# Editing a minibinder against a TusA family sulfurtransferase

The binder covers a mostly helical surface on a TusA family sulfurtransferase from Priestia filamentosa. Nonpolar side chains lie beside a run of lysines, with a tryptophan and an aspartate on a neighbouring helix.

Target sequence: MIQANVVLDAKGLACPMPVVKTKKKMNDLANGEVLEIQATDKGSTADLQAWAKNTGHEYLGTETEGDILHHFLRKGGVDLSEQTTSIPEISLEEFKKKVESDTPL

Starting minibinder, 85 residues: PPEFPRLSAAELRELRRQNIELGLNMYRIMRARQGGRPPSFAELRRVGMLHVHVVLGVDDYSAPPPAVYQRIVDDAVREVLRRLQ

Predicted complex (target, then binder):
Amino acid sequence: MIQANVVLDAKGLACPMPVVKTKKKMNDLANGEVLEIQATDKGSTADLQAWAKNTGHEYLGTETEGDILHHFLRKGGVDLSEQTTSIPEISLEEFKKKVESDTPL
Amino acid sequence: PPEFPRLSAAELRELRRQNIELGLNMYRIMRARQGGRPPSFAELRRVGMLHVHVVLGVDDYSAPPPAVYQRIVDDAVREVLRRLQ
């Protein structure tokens, strides 16, 4: 029986919402804590497994209760910044200028 | 009418970075679900817009966010596609 520190209700939600909500909710967990995601979209098992693998979290398993899937992910040791993304960033000055503009980029 | 919070420049920059990271992962996930067909700009944009609603706590998903957030989403999707082309 897997113990969860936090529970996220994603029942009735279709792709991409279980992943999107899981990503946000992970910010509320410390490393090593377990998030339970309750979903009804059958594809959410594969989606959350792939997402956890790609982001350094651990997929612990899924327990089925009728139509409800109970997914369990452990927050990985990868920091909150997703340190390996190496996303090129514009300077804060350049970004601030873009954000304050009313015109499209 | 829903109210979208105002974020600092630093918070908006972080939102963009989160949108890029999510977009990279969702590109792969959606491609697998679609039998290898890559998601379109519009499909990735929808993901990014939903992410903005979720992060900002705006539950009315039919309400478009202010233009600043739409620009962040569009810029993030362009970056995702640039990397994965």
């Amino acid at each position: 029986m897997i113990q969860a520190n936090v529970v996220l209700d994603a029942k009735g939600l279709a792709c991409p919402m279980p992943v999107v909500k899981t990503k946000k909710k992970m910010n509320d967990l410390a490393n090593g804590e377990v998030l339970e995601i309750q979903a009804t979209d059958k594809g959410s098992t594969a989606d959350l497994q792939a997402w956890a693998k790609n982001t350094g979290h651990e997929y612990l398993g899924t327990e089925t209760e009728g139509d409800i899937l109970h997914h369990f992910l452990r927050k990985g040791g990868v920091d909150l910044s997703e340190q390996t993304t190496s996303i090129p960033e514009i300077s804060l000055e350049e970004f601030k200028k873009k954000v304050e503009s009313d015109t499209p980029l | 009418p829903p109210e979208f919070p105002r974020l600092s420049a630093a918070e908006l920059r972080e939102l963009r970075r989160q949108n890029i990271e999510l977009g990279l992962n969702m590109y792969r996930i959606m491609r697998a679900r679609q039998g290898g067909r890559p998601p379109s700009f519009a499909e990735l944009r929808r993901v990014g817009m939903l992410h903005v609603h979720v992060v900002l706590g705006v539950d009315d998903y039919s309400a478009p966010p202010p233009a600043v957030y739409q620009r962040i989403v569009d810029d993030a999707v362009r970056e995702v596609l640039r990397r994965l082309q």

The binder's first two helices cover target Pro16 to Lys23 and the patch around Trp51, while its first and third also meet the target's C-terminal tail. All structures and binding outcomes here are computed, and none is measured. Each variant is built on the best design so far, the incumbent.

## 1. Val47Tyr and Arg71Met

This variant is predicted to bind far less tightly than the incumbent. Binder Val47, on helix 2, rests against target Pro16, and Arg71, on helix 3, hydrogen-bonds to the backbone of target Ser101. Tyrosine could crowd the proline, and methionine cannot donate that bond, but no reliable pose emerges to separate these explanations.

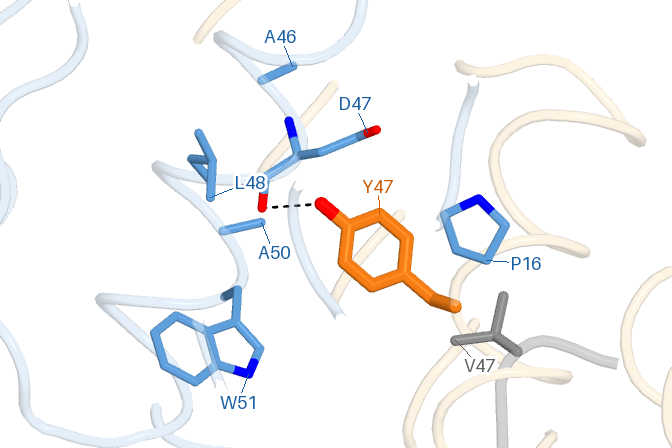
Val47Tyr near target Pro16, Asp47 and Trp51, with the old side chain gray, the new one orange and target residues blue. The close-ups each come from a single predicted structure, whose polar contacts are dashed; a bond that most other predictions lack is treated as absent in the text.

## 2. Ala67Asp and Glu79Ile

Following Ala67Asp and Glu79Ile, predicted binding drops sharply. Neither helix 3 position holds a steady contact with the target beforehand, and the variant's placement is uncertain. The contacts leave this loss unexplained.

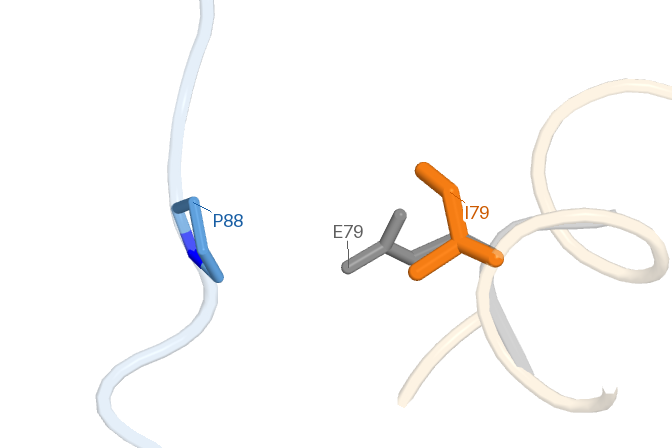
Glu79Ile near target Pro88, overlaid on the earlier pose.

## 3. Glu21Lys

Glu21Lys yields a much looser binder in the prediction. Binder Glu21, on helix 1, forms a salt bridge with target Lys23, though it also lies near target Glu82. No dependable pose remains, plausibly because the edit puts a positive charge opposite that lysine.

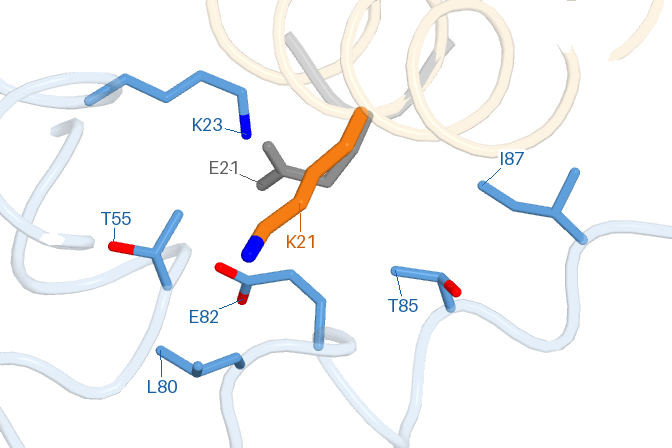
Glu21Lys near target Lys23 and Glu82, overlaid on the earlier pose.

## 4. Glu21Asn and Arg71Gln

This variant is expected to bind far more weakly, and the model cannot place it convincingly. Asparagine gives up the salt bridge to target Lys23, again suggesting that binder position 21 needs its acid. Shortening Arg71, which reaches target Ser101 and Leu105, could also contribute.

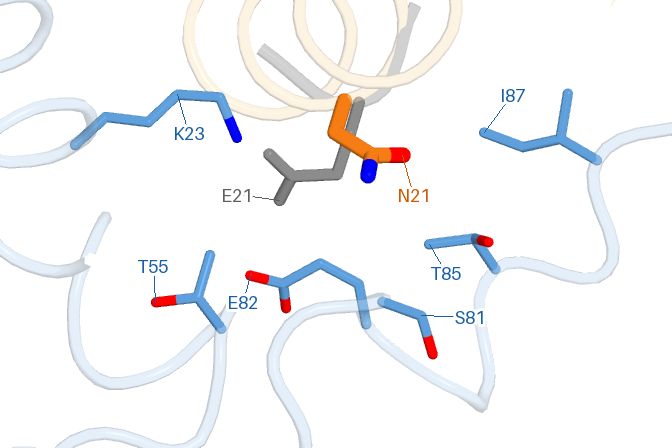
Glu21Asn near target Lys23 and Glu82, overlaid on the earlier pose.

## 5. Arg13Lys and Met26Arg

After these helix 1 edits, modelled binding is greatly reduced. Binder Arg13 leans on target Leu92, and Met26 lies against target Pro16 and Val19. Putting a charge on that nonpolar patch looks costlier than exchanging two basic residues, but the edits come together and give no trustworthy pose.

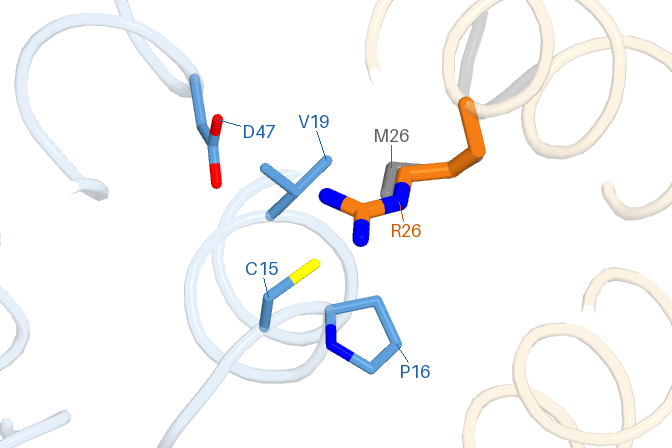
Met26Arg near target Pro16 and Val19, overlaid on the earlier pose.

## 6. Ile29Tyr and His51Phe

Together, Ile29Tyr and His51Phe give a far looser predicted binder. Ile29, on helix 1, nestles against target Asp47, Ala50 and Trp51, while His51, on helix 2, touches target Val20. Either new ring might fit poorly, and the variant's geometry is too uncertain to tell.

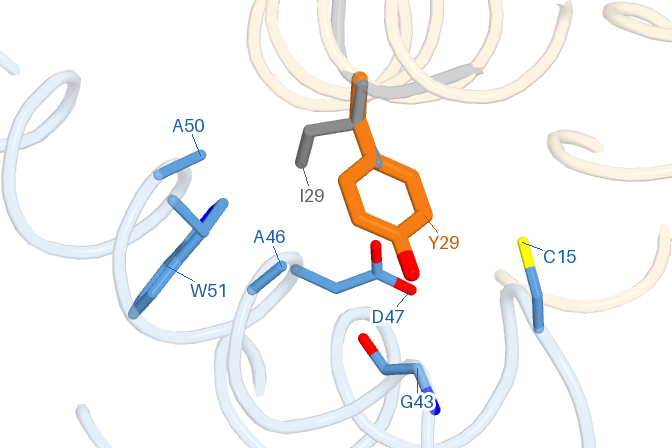
Ile29Tyr near target Asp47, Ala50 and Trp51, overlaid on the earlier pose.

## 7. Gln18Glu and Val55Tyr

This variant is predicted to bind more tightly than the incumbent. Binder Gln18, on helix 1, only grazes target Lys23, whereas glutamate settles against it and forms a salt bridge. Position 55, on helix 2, just brushes target Lys24 before and after. The new charge pair is the likelier cause, though it is not isolated. Both edits carry forward.

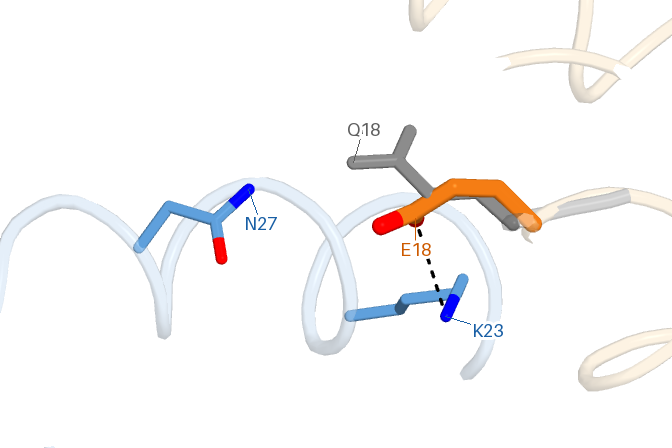
Gln18Glu beside target Lys23 and Asn27.

## 8. Glu18Tyr and Tyr61Glu

Following Glu18Tyr and Tyr61Glu, computed binding falls steeply. The binder adopts a different pose, with position 18 leaving target Lys23 for Ala50, Trp51 and Asn54. In the binder's loop, position 61 trades target Met17 for a salt bridge with Lys24. These new contacts apparently cannot replace the original arrangement.

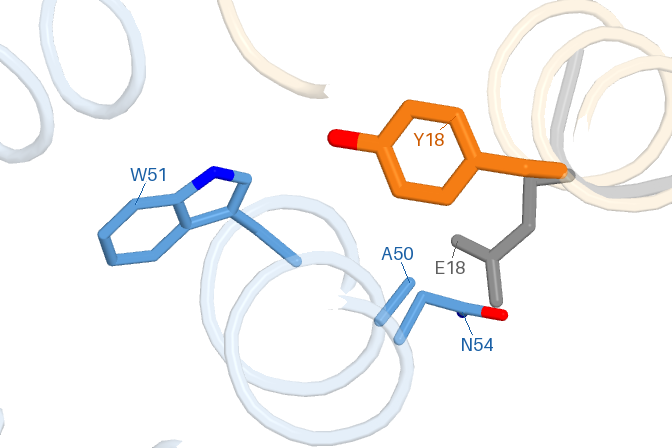
Glu18Tyr near target Ala50, Trp51 and Asn54, with the old binder overlaid on the new pose.

## 9. Val68Ala

Val68Ala yields a binder predicted to be about equivalent to the incumbent. This helix 3 position meets target Val99 in the starting design, but now has no lasting contact as either valine or alanine. Trimming it seems to cost little, and Val68 stays.

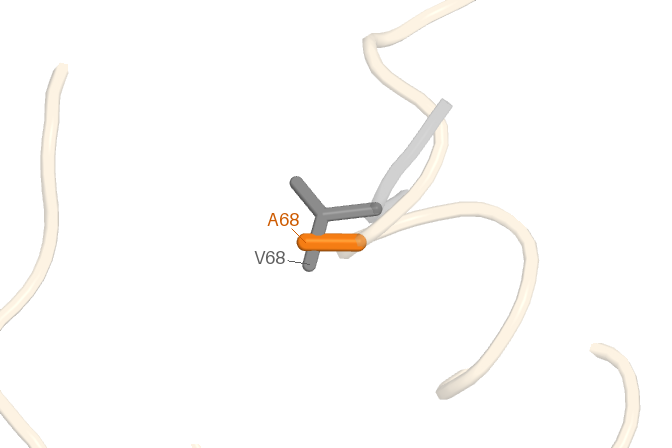
Val68Ala, with no target residue close enough to draw.

## 10. Tyr61Glu

Taken alone, Tyr61Glu is expected to bind about as tightly as the incumbent. The loop largely lets go of target Met17, while binder Arg13 and Ile20 pick up target Leu92 and Ile87. This points to Glu18Tyr, alone or in combination, as the trouble in variant 8. Tyr61 stays.

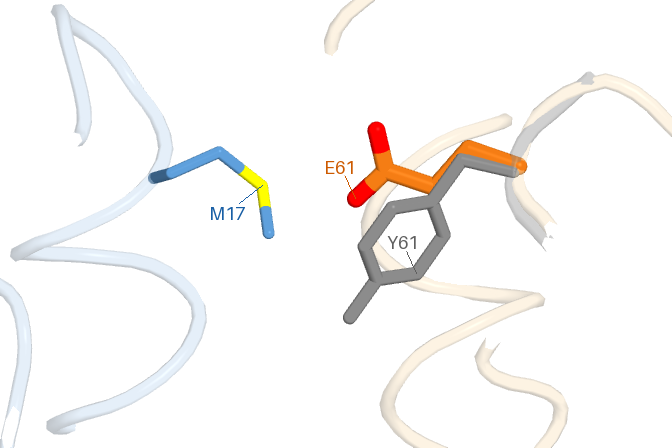
Tyr61Glu near target Met17, with the old binder overlaid on the new pose.

## 11. Glu18Ile and Leu50Asn

With these edits, predicted binding is much reduced, and no credible pose is found. Isoleucine cannot keep the salt bridge to target Lys23. On helix 2, polar asparagine replaces a leucine that covers target Pro16 and Met17. Either mismatch could account for the loss.

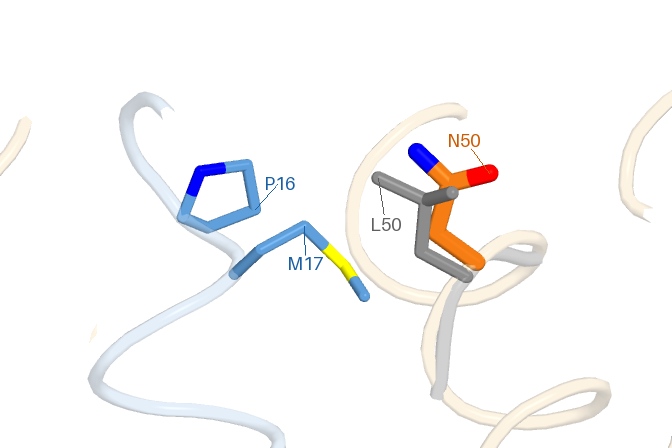
Leu50Asn near target Pro16 and Met17, overlaid on the earlier pose.

## 12. Glu18Lys and Leu22Tyr

This pair produces a far looser binder in the model. Binder Glu18 and Leu22, a turn apart on helix 1, both engage target Lys23. Charge repulsion and a bulkier neighbour are each plausible causes, but the variant has no settled pose to inspect.

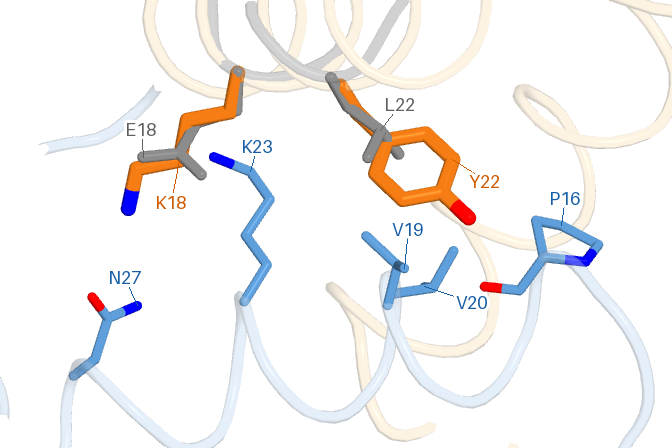
Leu22Tyr and Glu18Lys near target Val20, Lys23 and Asn27, overlaid on the earlier pose.

## 13. His51Phe

On its own, His51Phe is predicted to bind more tightly than the incumbent. Histidine here touches target Val20 and Lys23, and phenylalanine extends that reach to Lys24. A nonpolar ring probably suits the valine and the lysines' hydrocarbon stems. Binder Tyr55 also closes onto Lys24, and Ile20 and Arg83 gain contacts with the target's tail.

The edit carries forward. It makes Ile29Tyr the main suspect in variant 6, although the background has since changed.

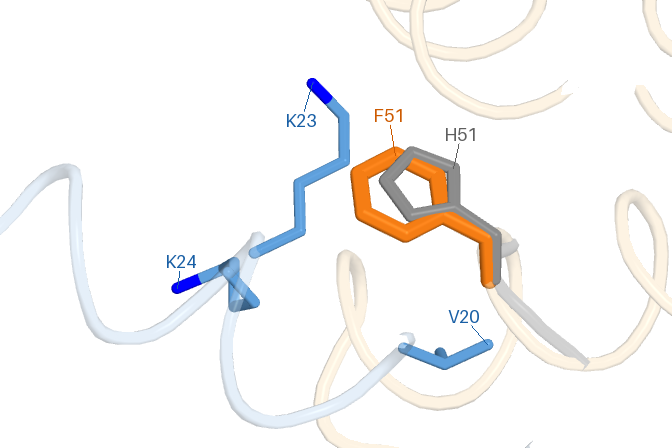
His51Phe near target Val20, Lys23 and Lys24, with the old binder overlaid on the new pose.

## 14. Arg28Met and Arg71Gln

Following Arg28Met and Arg71Gln, expected binding is far weaker. Binder Arg28, on helix 1, only skims target Asn54, while Arg71 now hydrogen-bonds to the backbone of target Val99. Glutamine may be too short for that bond, but without a reliable pose neither edit can be singled out.

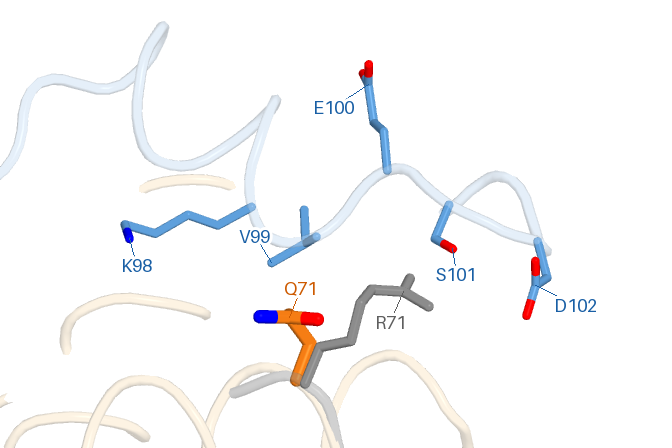
Arg71Gln near target Val99 and Ser101, overlaid on the earlier pose.

## 15. Val47Arg and Arg71Lys

These edits yield a much looser predicted binder that the model cannot position securely. A long, charged arginine replaces the valine against target Pro16, and lysine keeps position 71's charge but changes its hydrogen-bonding geometry. As in variant 1, the two positions change together, so their effects stay entangled.

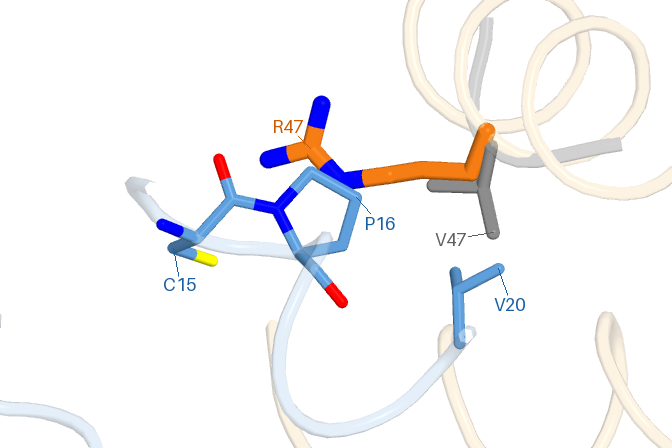
Val47Arg near target Cys15, Pro16 and Val20, overlaid on the earlier pose.

## 16. Asn25Asp and Ser62Asp

This variant is expected to bind more tightly than the incumbent. On helix 1, Asn25 is in only glancing contact with target Trp51, Asn54 and Thr55, whereas aspartate sits against Trp51. Loop position 62 has no steady contact either way. Meanwhile, binder Arg13 loses target Ile90, and Met26 loses Pro16.

Extra negative charge may suit this lysine-rich face, but the contacts do not clearly explain the gain. Both edits carry forward.

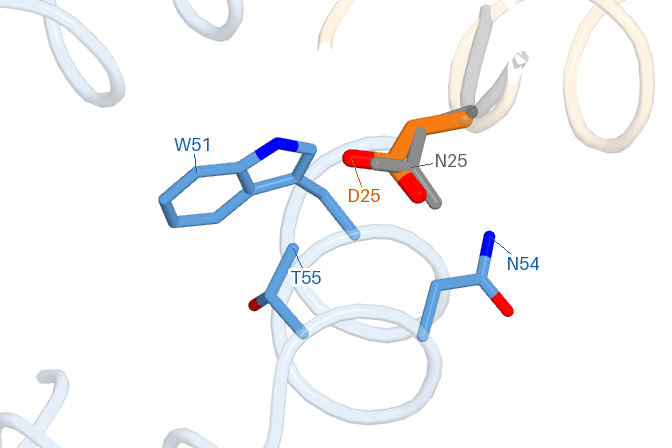
Asn25Asp beside target Trp51, Asn54 and Thr55.

## 17. Asp25Tyr

Following Asp25Tyr, modelled binding is greatly reduced. Yet tyrosine spreads across target Val19, Ala50, Trp51 and Asn54 and hydrogen-bonds to the backbone of Asp47 and Trp51. Other contacts appear elsewhere, although binder Ile29 loses target Ala50. The ring may displace that neighbour, or the lost charge may matter. A broader footprint evidently need not rank higher.

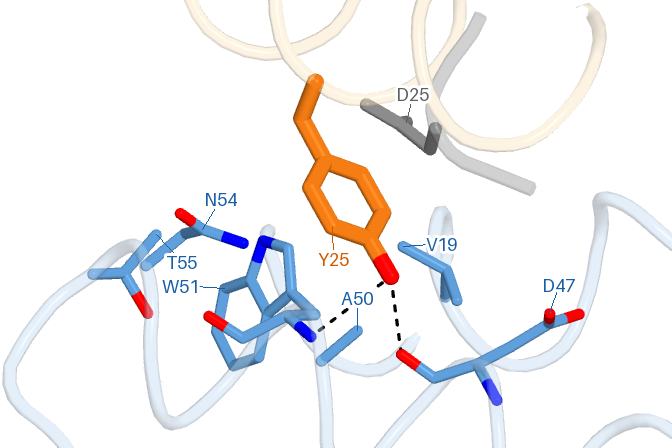
Asp25Tyr among target Val19, Asp47, Ala50, Trp51 and Asn54.

## 18. Glu18Ile and Arg46Ile

These edits give a far looser binder in the prediction. Binder Glu18 now hydrogen-bonds to target Asn27, which isoleucine cannot do, and the new side chain merely grazes Lys23. On helix 2, position 46 loses its faint contact with target Cys15 and Pro16. The lost hydrogen bond is a plausible cause, though not an isolated one.

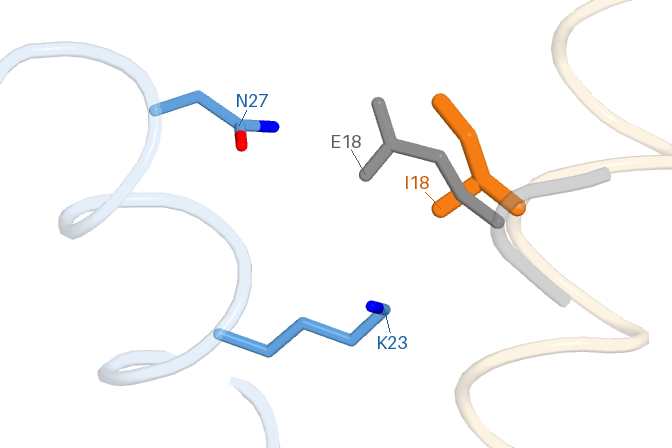
Glu18Ile beside target Lys23 and Asn27.

## 19. Met26Leu

Taken alone, Met26Leu is predicted to bind far less tightly than the incumbent. Leucine still meets target Val19, and binder Arg13 regains target Ile90, but binder Val47 and Leu50 both lose target Pro16. Branching may disturb how helix 2 seats where flexible methionine does not. With variant 5, this suggests that position 26 is selective about shape.

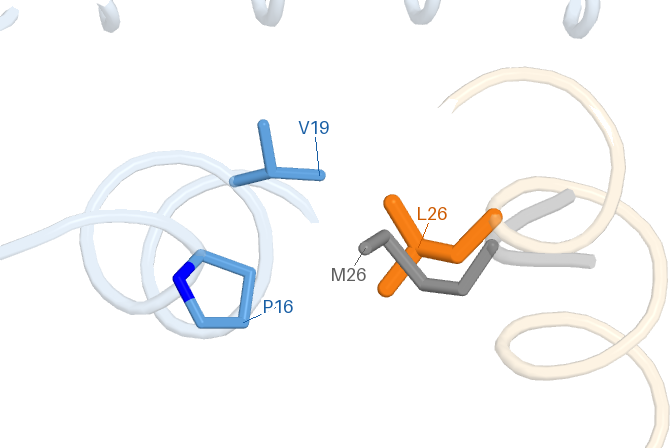
Met26Leu near target Pro16 and Val19, with the old binder overlaid on the new pose.

## What this target wants

The best design is variant 16, carrying Gln18Glu, Asn25Asp, His51Phe, Val55Tyr and Ser62Asp. Its interface is modelled with confidence, and its predicted binding is far better than the starting design's.

Final sequence: PPEFPRLSAAELRELRRENIELGLDMYRIMRARQGGRPPSFAELRRVGMLFVHVYLGVDDYDAPPPAVYQRIVDDAVREVLRRLQ

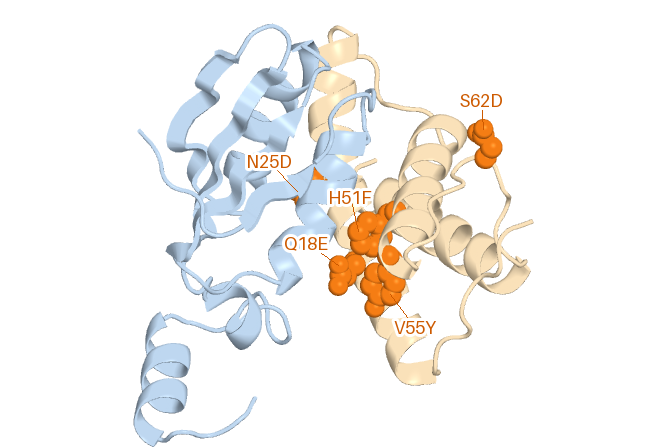
The final complex, with the target pale blue, the binder pale orange and side chains that differ from the start as orange spheres.

On helix 1, the predictions favor acids at binder positions 21 and 18, facing target Lys23 and Asn27, and a small aspartate at 25 against Trp51. Beside them, Leu22 meets target Lys23, unbranched Met26 meets Val19, and Ile29 covers Ala50 and Trp51. Binder Arg33 pairs with target Asp47, though no variant tests it.

On helix 2, they favor nonpolar cover: Val47 and Leu50 over target Pro16, and Phe51, Val54 and Tyr55 along the stretch from target Val20 to Lys24. Binder positions 61 and 68 look more forgiving.

The predictions argue against positive charge facing target Lys23, tyrosine at binder position 25 and leucine at 26. Paired edits also counsel against tyrosine at 18 or 29, polar or bulky residues against target Pro16, and replacing binder Arg71.